The target is a DUF4351 domain-containing protein from Desulfofundulus, possibly a single domain of it.

Target sequence: MEGKIEARQEVICKYLARRFGVDSASVQEKVPQLTDMDVLDRVLEQLFAANTLEEARNIIWEELSQSSY

Starting antibody Fv, numbered sequentially along each chain: VH: EVKLVESGGGLVKPGGSLKLSCTASGISLNFDTMSWVRQIPEKRLEWVASIDEDGDTDYPDSVKGRFTISRDNVRNILYLQMSSLRSEDTALYYCARGDSAHYWGQGTLVTVSS VL: DIVMTQAAFSNPVTLGTSASISCRSTKSLRLSGTLYLLYWYLQKPGQSPQLLIYQLTNRNSGVPDRFSSSGSGTDFTLRISRVEAEDVGVYYCAQSLESPITFGGGTKLEIK

Here is the predicted structure of the unmutated complex.
Amino acid sequence: MEGKIEARQEVICKYLARRFGVDSASVQEKVPQLTDMDVLDRVLEQLFAANTLEEARNIIWEELSQSSY
Amino acid sequence: EVKLVESGGGLVKPGGSLKLSCTASGISLNFDTMSWVRQIPEKRLEWVASIDEDGDTDYPDSVKGRFTISRDNVRNILYLQMSSLRSEDTALYYCARGDSAHYWGQGTLVTVSS
Amino acid sequence: DIVMTQAAFSNPVTLGTSASISCRSTKSLRLSGTLYLLYWYLQKPGQSPQLLIYQLTNRNSGVPDRFSSSGSGTDFTLRISRVEAEDVGVYYCAQSLESPITFGGGTKLEIK
């Protein structure tokens, strides 16, 4: 389970880095806070549809804000 | 193109105050961390302030209580208010963007001398 | 505070050969998995620092692939293959895992 979570987080971070470069570094640093497999799968699917870094950031931030309850 | 330009440096006596500005273009300040980093000639770089996208600020003990970082998101200007200045605050002050500090300005020189 | 340690000078290198610059931290810089919050900067004479490598292994845009970075835990290395004259300057490592953000003292790359 832990290895599968970390693998998904790594794929998301590599995608962000390759697509958006260093400007995505702060978004990548938040990805480890997403630890639910279904959330990570959903985030990855949404990221493929994102056209801008701002859209990608909003995808990640939306999931992070929901963890507050 | 991202561009950061610092200003407001100069000569000031110990105990005095200065306010530095960093004008940003090509990016919005509130979408990532902004920082001030200083460099004494021939010495290491020292982080002195940051403000994140939520507006939360942080400082090292060496300047805490004396320096205040702030920003004007409408004008896209980052500020560093310095007070109770000491000779050891003499340095070239850089504005930097991102947790990785991946954009830097050219710096503005602050000299604190009697 | 996390202390970042670098030697002040590299061994002088011949153009076209490889150079290595070491950096050591007093605490592990691993945030999660393979994500390390370690950074490399180059400051060329008379210029501002420029980011070379972020998060241990990611090259910044425009940085040639002859620059690479590796390491684990507390020991990190920047490797420059086929050193060119434009590579001269001072190389700094830095960490952002914990406040205060701290930089190494810098390593000057010398070419013989």

All structures and binding effects here are computed estimates that only experiments could confirm.

Q: Does VH D99T+S100A with VL Y39R+N60H bring a gain of affinity?

A: No, predicted affinity falls sharply. In the starting design, VH D99 in CDR-H3 lies against target E29, acid beside acid, while VL Y39 in CDR-L1 hydrogen-bonds to that same glutamate. VH S100 and VL N60 only graze target A25 and V22, respectively. Arginine might seem a natural partner for E29, but the variant cannot be placed reliably on the target, so we have no new contacts to show which change is responsible.

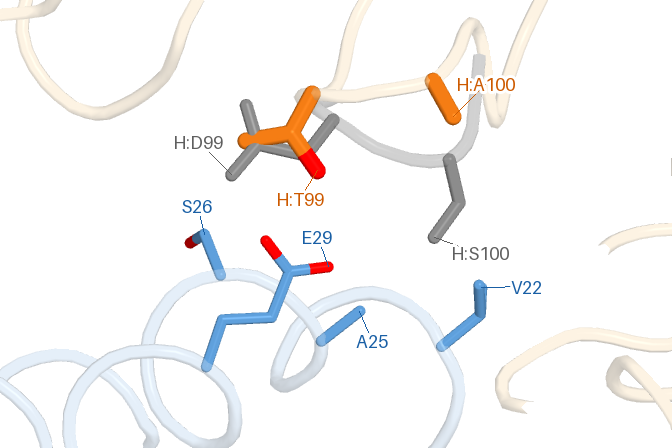
VH D99T+S100A overlaid on the earlier pose near target V22, A25, S26 and E29, with old side chains gray, new ones orange and target residues blue. Each close-up shows one of several predicted models, with close polar atoms joined by dashes; a bond that most other predictions lack is treated as absent in the text.

Q: Does VH D99V+S100A weaken the interaction?

A: No, the modelled interaction tightens. Valine removes the negative charge beside target E29 and rests against A25, S26 and E29, while VH A100 just brushes target V22. Trading repulsion for a compact nonpolar contact is the likely benefit, although the two changes are not separated. This design becomes the incumbent.

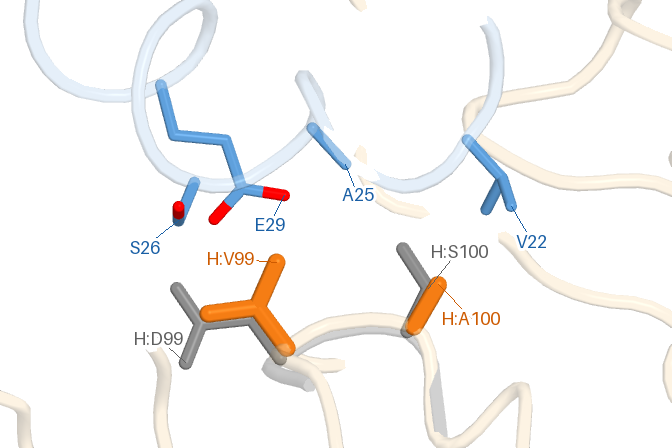
VH D99V+S100A beside target V22, A25, S26 and E29.

Q: Is VL L31K+L35M likely to make the binder stickier?

A: Yes, it is predicted to be stickier. In CDR-L1, leucine 35 hardly reaches target Q28 and P32, whereas the longer, flexible methionine settles across Q28, E29 and P32. VL K31 stays against target E29 and lets go of P32. Its charge may suit this acidic spot, but no salt bridge appears. Both changes carry forward.

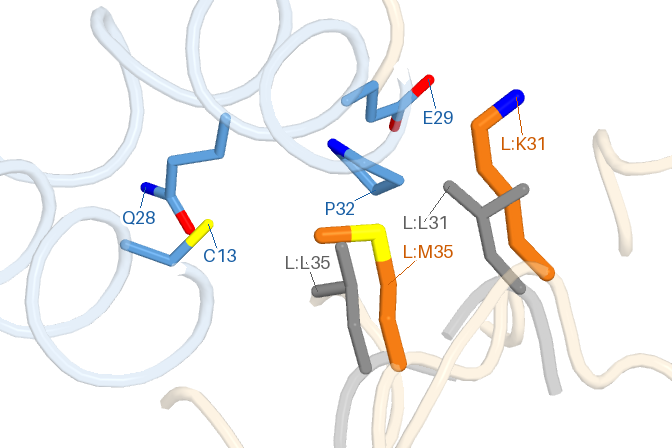
VL L31K+L35M with target C13, Q28, E29 and P32.

Q: Is VL S32Q+M35L+Y54F+Q55N worth synthesizing for tighter binding?

A: No, it is expected to bind far worse. In the incumbent, VL S32 touches target P32, M35 spans Q28 to P32, the framework residue Y54 covers V22 and A25, and Q55 hydrogen-bonds to E29. The variant reverses the methionine gain, removes a hydroxyl and shortens a hydrogen-bonding side chain all at once. No dependable pose emerges, so we cannot divide the blame.

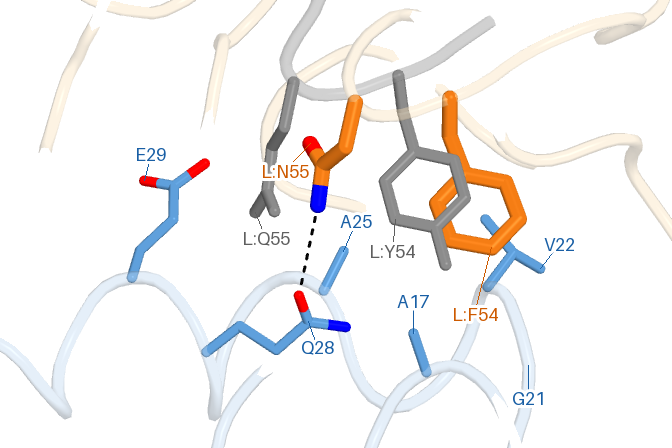
VL Y54F+Q55N with target A17, G21, V22, A25, Q28 and E29.

Q: How does VH S28T+F31D+V99T with VL K31L affect binding strength?

A: Predicted strength is about the same, so the incumbent stays. VH D31 in CDR-H1 forms a salt bridge with target R57, which phenylalanine only skimmed, but VH E53 loses its own bridge to that arginine. VH T99 gives up target A25 and hydrogen-bonds to E29. VL L31 touches E29 as lysine did, and VH position 28 stays clear of the target. Gains and losses seem to cancel. Threonine looks tolerable at VH 99, which shifts suspicion for the first design toward its VL changes.

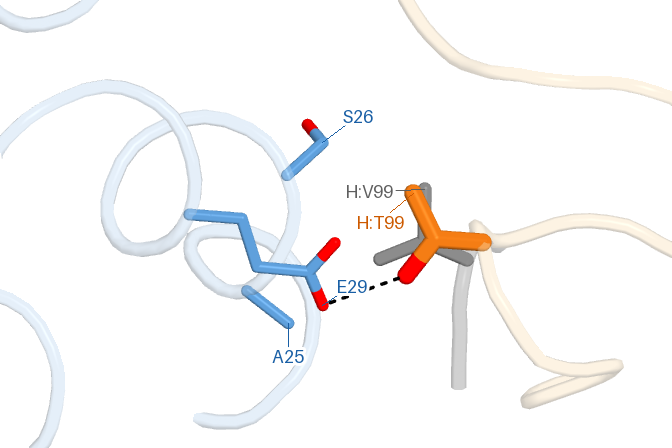
VH V99T beside target A25, S26 and E29.

Q: Is VH D32I with VL L37E+Y39K+Y54F harmful or helpful to the complex?

A: Very harmful in the prediction, with no trustworthy pose remaining. VL L37E puts an acid where leucine leaned on target E29, and Y39K removes the tyrosine bonded to it. VL Y54F alters the ring over target V22 and A25, while VH D32 had only faint contact with D23 and S26. Disruption around E29 is a plausible cause, and again a positive charge at VL 39 fails to rescue the design.

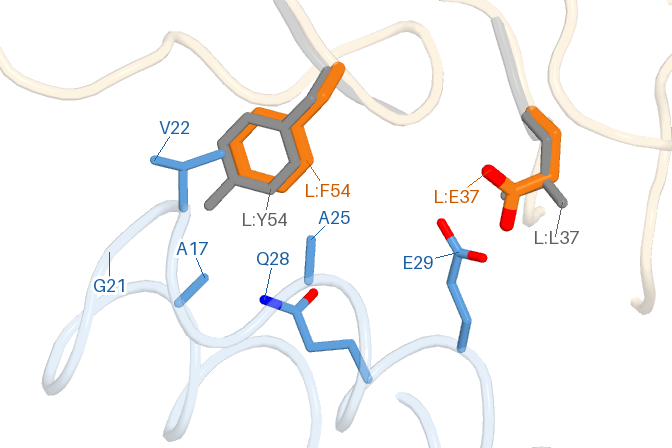
VL L37E+Y54F overlaid on the earlier pose near target A17, G21, V22, A25, Q28 and E29.

Q: Do VH A100I and VL N60G raise affinity?

A: No, computed affinity drops. VH A100 lightly touches target V22 and A25, and VL N60 in CDR-L2 grazes V22. Neither replacement keeps a steady contact. Despite some gains elsewhere, VH V99 loses target A25 and VH H102 loses its hydrogen bond to D23, suggesting that the bulkier isoleucine unsettles CDR-H3.

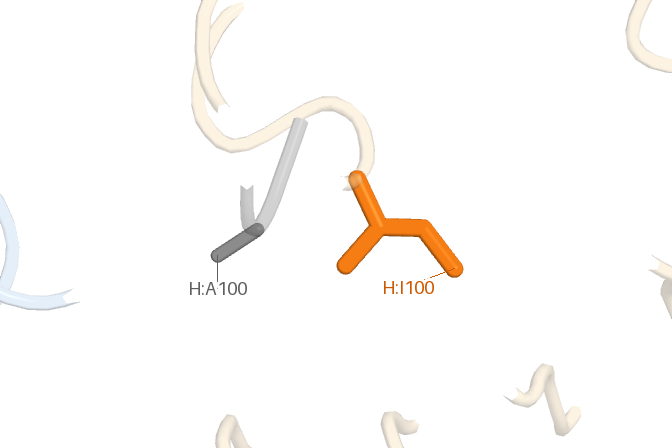
VH A100I, with the old binder overlaid on the new pose and no target residue near enough to draw.

Q: Does VH A100V+Y103F with VL L37N+Y54F loosen the complex?

A: Yes, the predicted interaction weakens. VH F103 lacks the hydroxyl that bonded to target D23, VH V100 makes no lasting contact, and VL N37 retains little of leucine's hold on E29. VL F54 shifts from target V22 and A25 to G21 and V22. New salt bridges, VH D54 to target K30 and VH R97 to D23, do not make up for these losses and that of the bridge from VH E53 to R57.

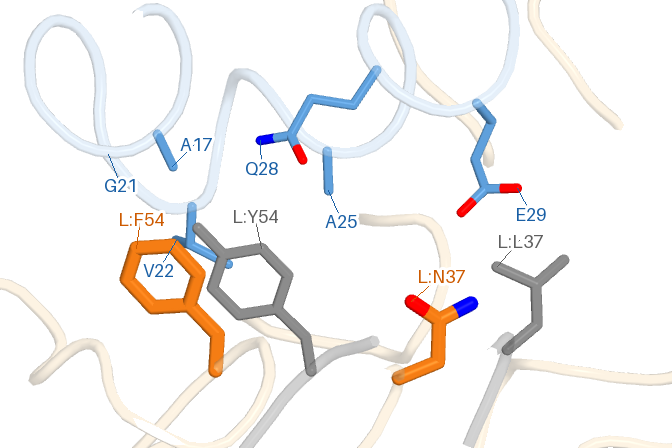
VL L37N+Y54F with target A17, G21, V22, A25, Q28 and E29.

Q: Should VH F31D with VL G33S make the binder stickier?

A: No, predicted binding is essentially unchanged. Glycine at VL 33 scarcely reaches target E6, and serine adds a hydrogen bond to it. However, VH D31 only brushes target R57, and VH E53 again loses its salt bridge there. The two effects may offset each other, and neither change is kept.

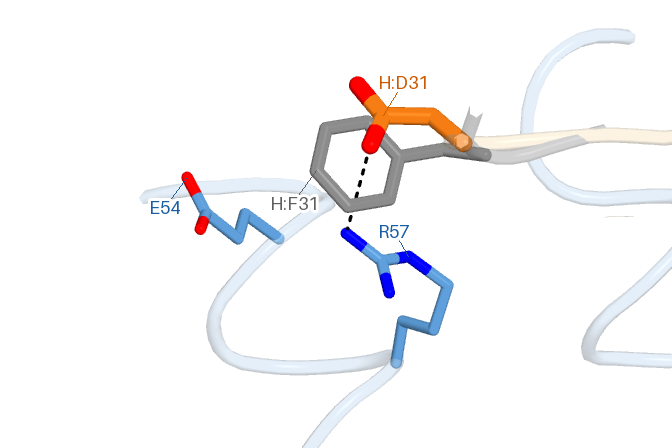
VH F31D near target E54 and R57.

Q: If we want tighter binding, is VH V99L+Y103I worth making?

A: No, it is predicted to bind worse. Leucine is larger than valine, yet it loses steady contact with target A25, S26 and E29. VH I103 cannot hydrogen-bond to target D23, and VH H102 loses its bond to that aspartate too. Side-chain shape at VH 99 may matter more than added hydrophobic surface, though either change could be responsible.

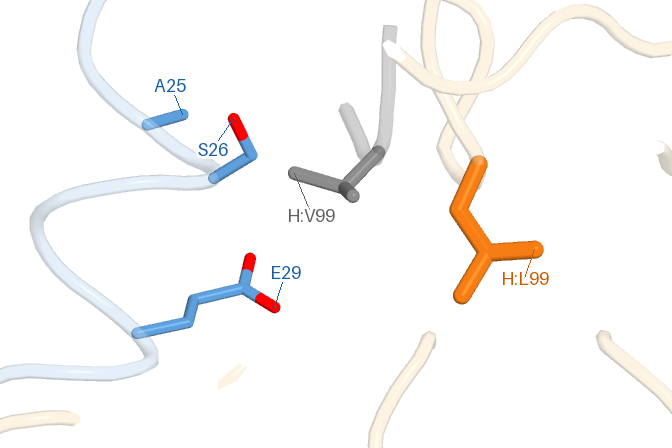
VH V99L with target A25, S26 and E29.

Q: What does VH F31D+H102N do to binding strength?

A: Computed strength hardly moves, and the incumbent stands. Asparagine at VH 102 preserves histidine's contact with target V22 and its hydrogen bond to D23, so a smaller polar donor seems adequate. VH D31, like the phenylalanine before it, only skims target R57.

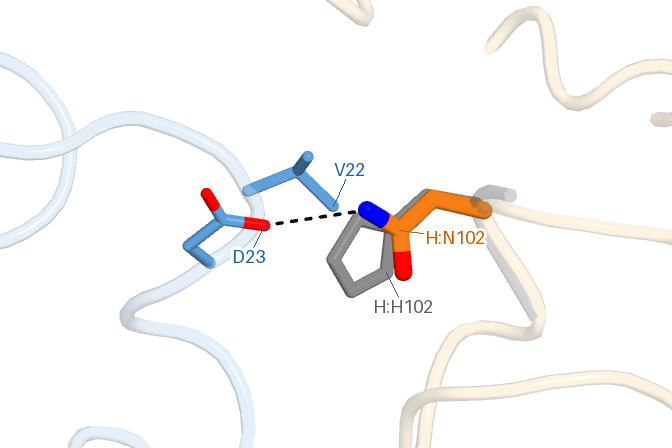
VH H102N beside target V22 and D23.

Q: Does VH D54E+A101M with VL L29V+G33S help or harm the complex?

A: It helps, according to the prediction. VL S33 again hydrogen-bonds to target E6, and the longer VH E54 in CDR-H2 just reaches target W61. VH 101 and VL 29 make no steady contact before or after, so any effect of theirs is probably indirect. VH Y103 loses its bond to target D23. The serine is the most visible gain but cannot take sole credit, and all four changes join the incumbent.

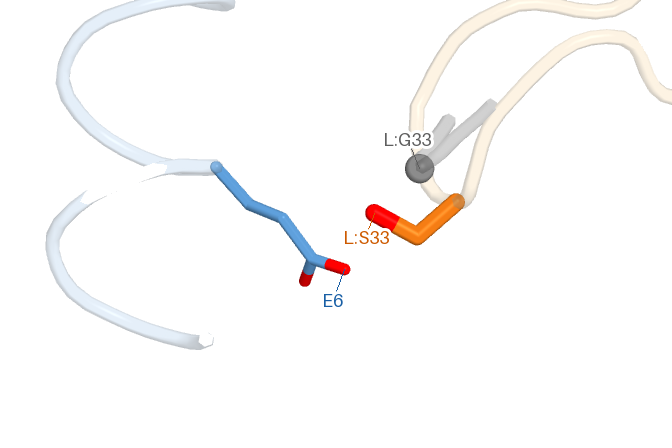
VL G33S beside target E6.

Q: Is there affinity to be gained from VH D32N+A100N with VL K31R+Y54A?

A: No, modelled affinity falls steeply, and the binder finds no convincing position. VL Y54A strips away the aromatic ring covering target V22 and A25, and VH A100N puts a larger, polar group beside the same nonpolar patch. These are likelier culprits than the conservative changes at VH D32, near target D23 and S26, and VL K31, against P32, but that is an inference.

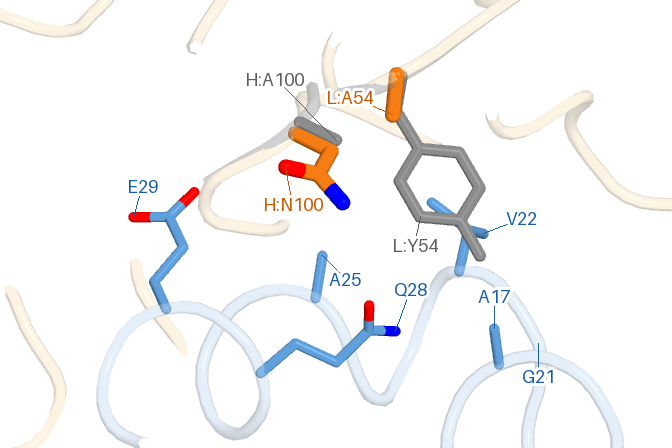
VL Y54A and VH A100N overlaid on the earlier pose near target A17, G21, V22, A25, Q28 and E29.

Q: Is the interaction weakened by VH N30S+T57L+Y103M with VL T34S?

A: No, it is predicted to tighten, and this design becomes the incumbent. VL S34 touches target E10 as threonine did, VH 30 and 57 stay off the target, and VH M103 gives up tyrosine's faint contact with D23. VH R97 now forms a salt bridge with target D23, although VH D32 also moves near that acid and VH V99 loses E29. The bridge may help, but it also appeared in a losing design, so the contacts do not fully explain the gain.

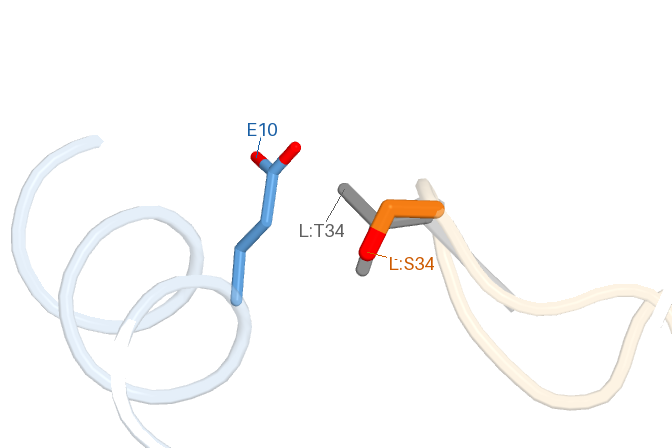
VL T34S beside target E10.

Q: Would VH V99F with VL S32Q+S33D+Y39V make for a stickier binder?

A: No, it is expected to be far less sticky. VL V39 loses the hydrogen bond to target E29. VL D33 brings an acid toward target E6 and keeps little contact, while neighbouring VL S34 loses E10. VL Q32 still touches target P32, VH F99 covers A25, S26 and E29, and VL K31 gains a salt bridge to E29. Those contacts apparently cannot offset the missing tyrosine and the charge mismatch.

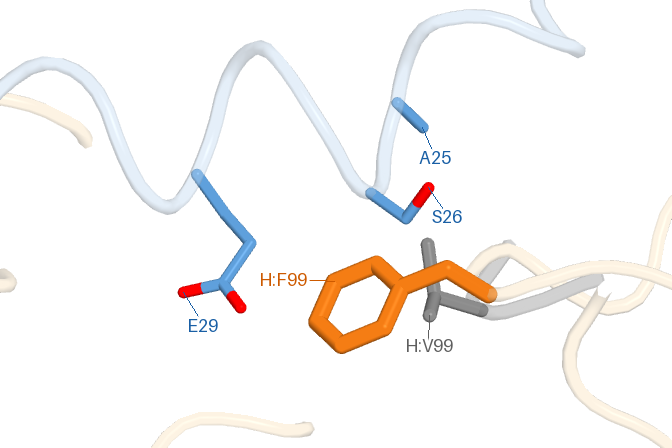
VH V99F with target A25, S26 and E29.

The best design overall carries VH N30S+D54E+T57L+D99V+S100A+A101M+Y103M and VL L29V+L31K+G33S+T34S+L35M. It is predicted to bind far better than the start, with a confidently modelled interface.

Final sequence: VH: EVKLVESGGGLVKPGGSLKLSCTASGISLSFDTMSWVRQIPEKRLEWVASIDEEGDLDYPDSVKGRFTISRDNVRNILYLQMSSLRSEDTALYYCARGVAMHMWGQGTLVTVSS VL: DIVMTQAAFSNPVTLGTSASISCRSTKSVRKSSSMYLLYWYLQKPGQSPQLLIYQLTNRNSGVPDRFSSSGSGTDFTLRISRVEAEDVGVYYCAQSLESPITFGGGTKLEIK

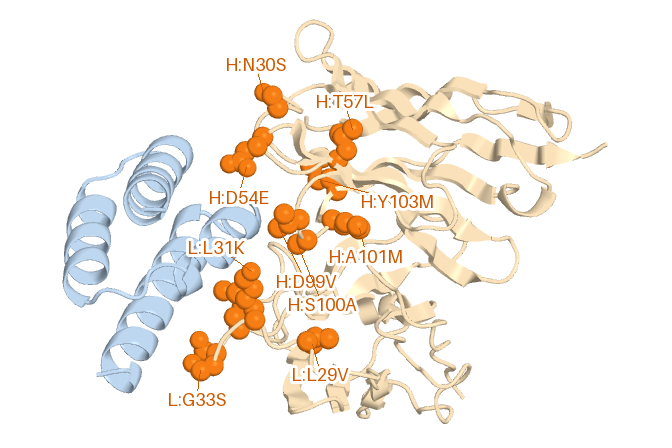
The final complex, with the target pale blue, the binder pale orange and side chains that differ from the start as orange spheres.

What does this target want? The predictions favor close cover of its helical surface from V22 to P32. Target E29 is best served by a hydrogen bond from VL Y39, with VL L37 and M35 lying against it, while target V22 and A25 suit the ring of VL Y54. Every design replacing VL L37, Y39 or Y54 fares worse, though always alongside other changes.

In CDR-H3, the predictions favor a compact, uncharged residue such as valine at VH 99, a small one at VH 100, and a hydrogen-bond donor at VH 102, which joins VH R97 in engaging target D23. At the edges, VL serines 32, 33 and 34 meet target P32, E6 and E10, VH E53 pairs with R57, and VH E54 hydrogen-bonds to W61. They argue against acids facing target E6 or E29, extra bulk at VH 99 or 100, and trading VL Y39 for a positive charge simply because its partner is negative.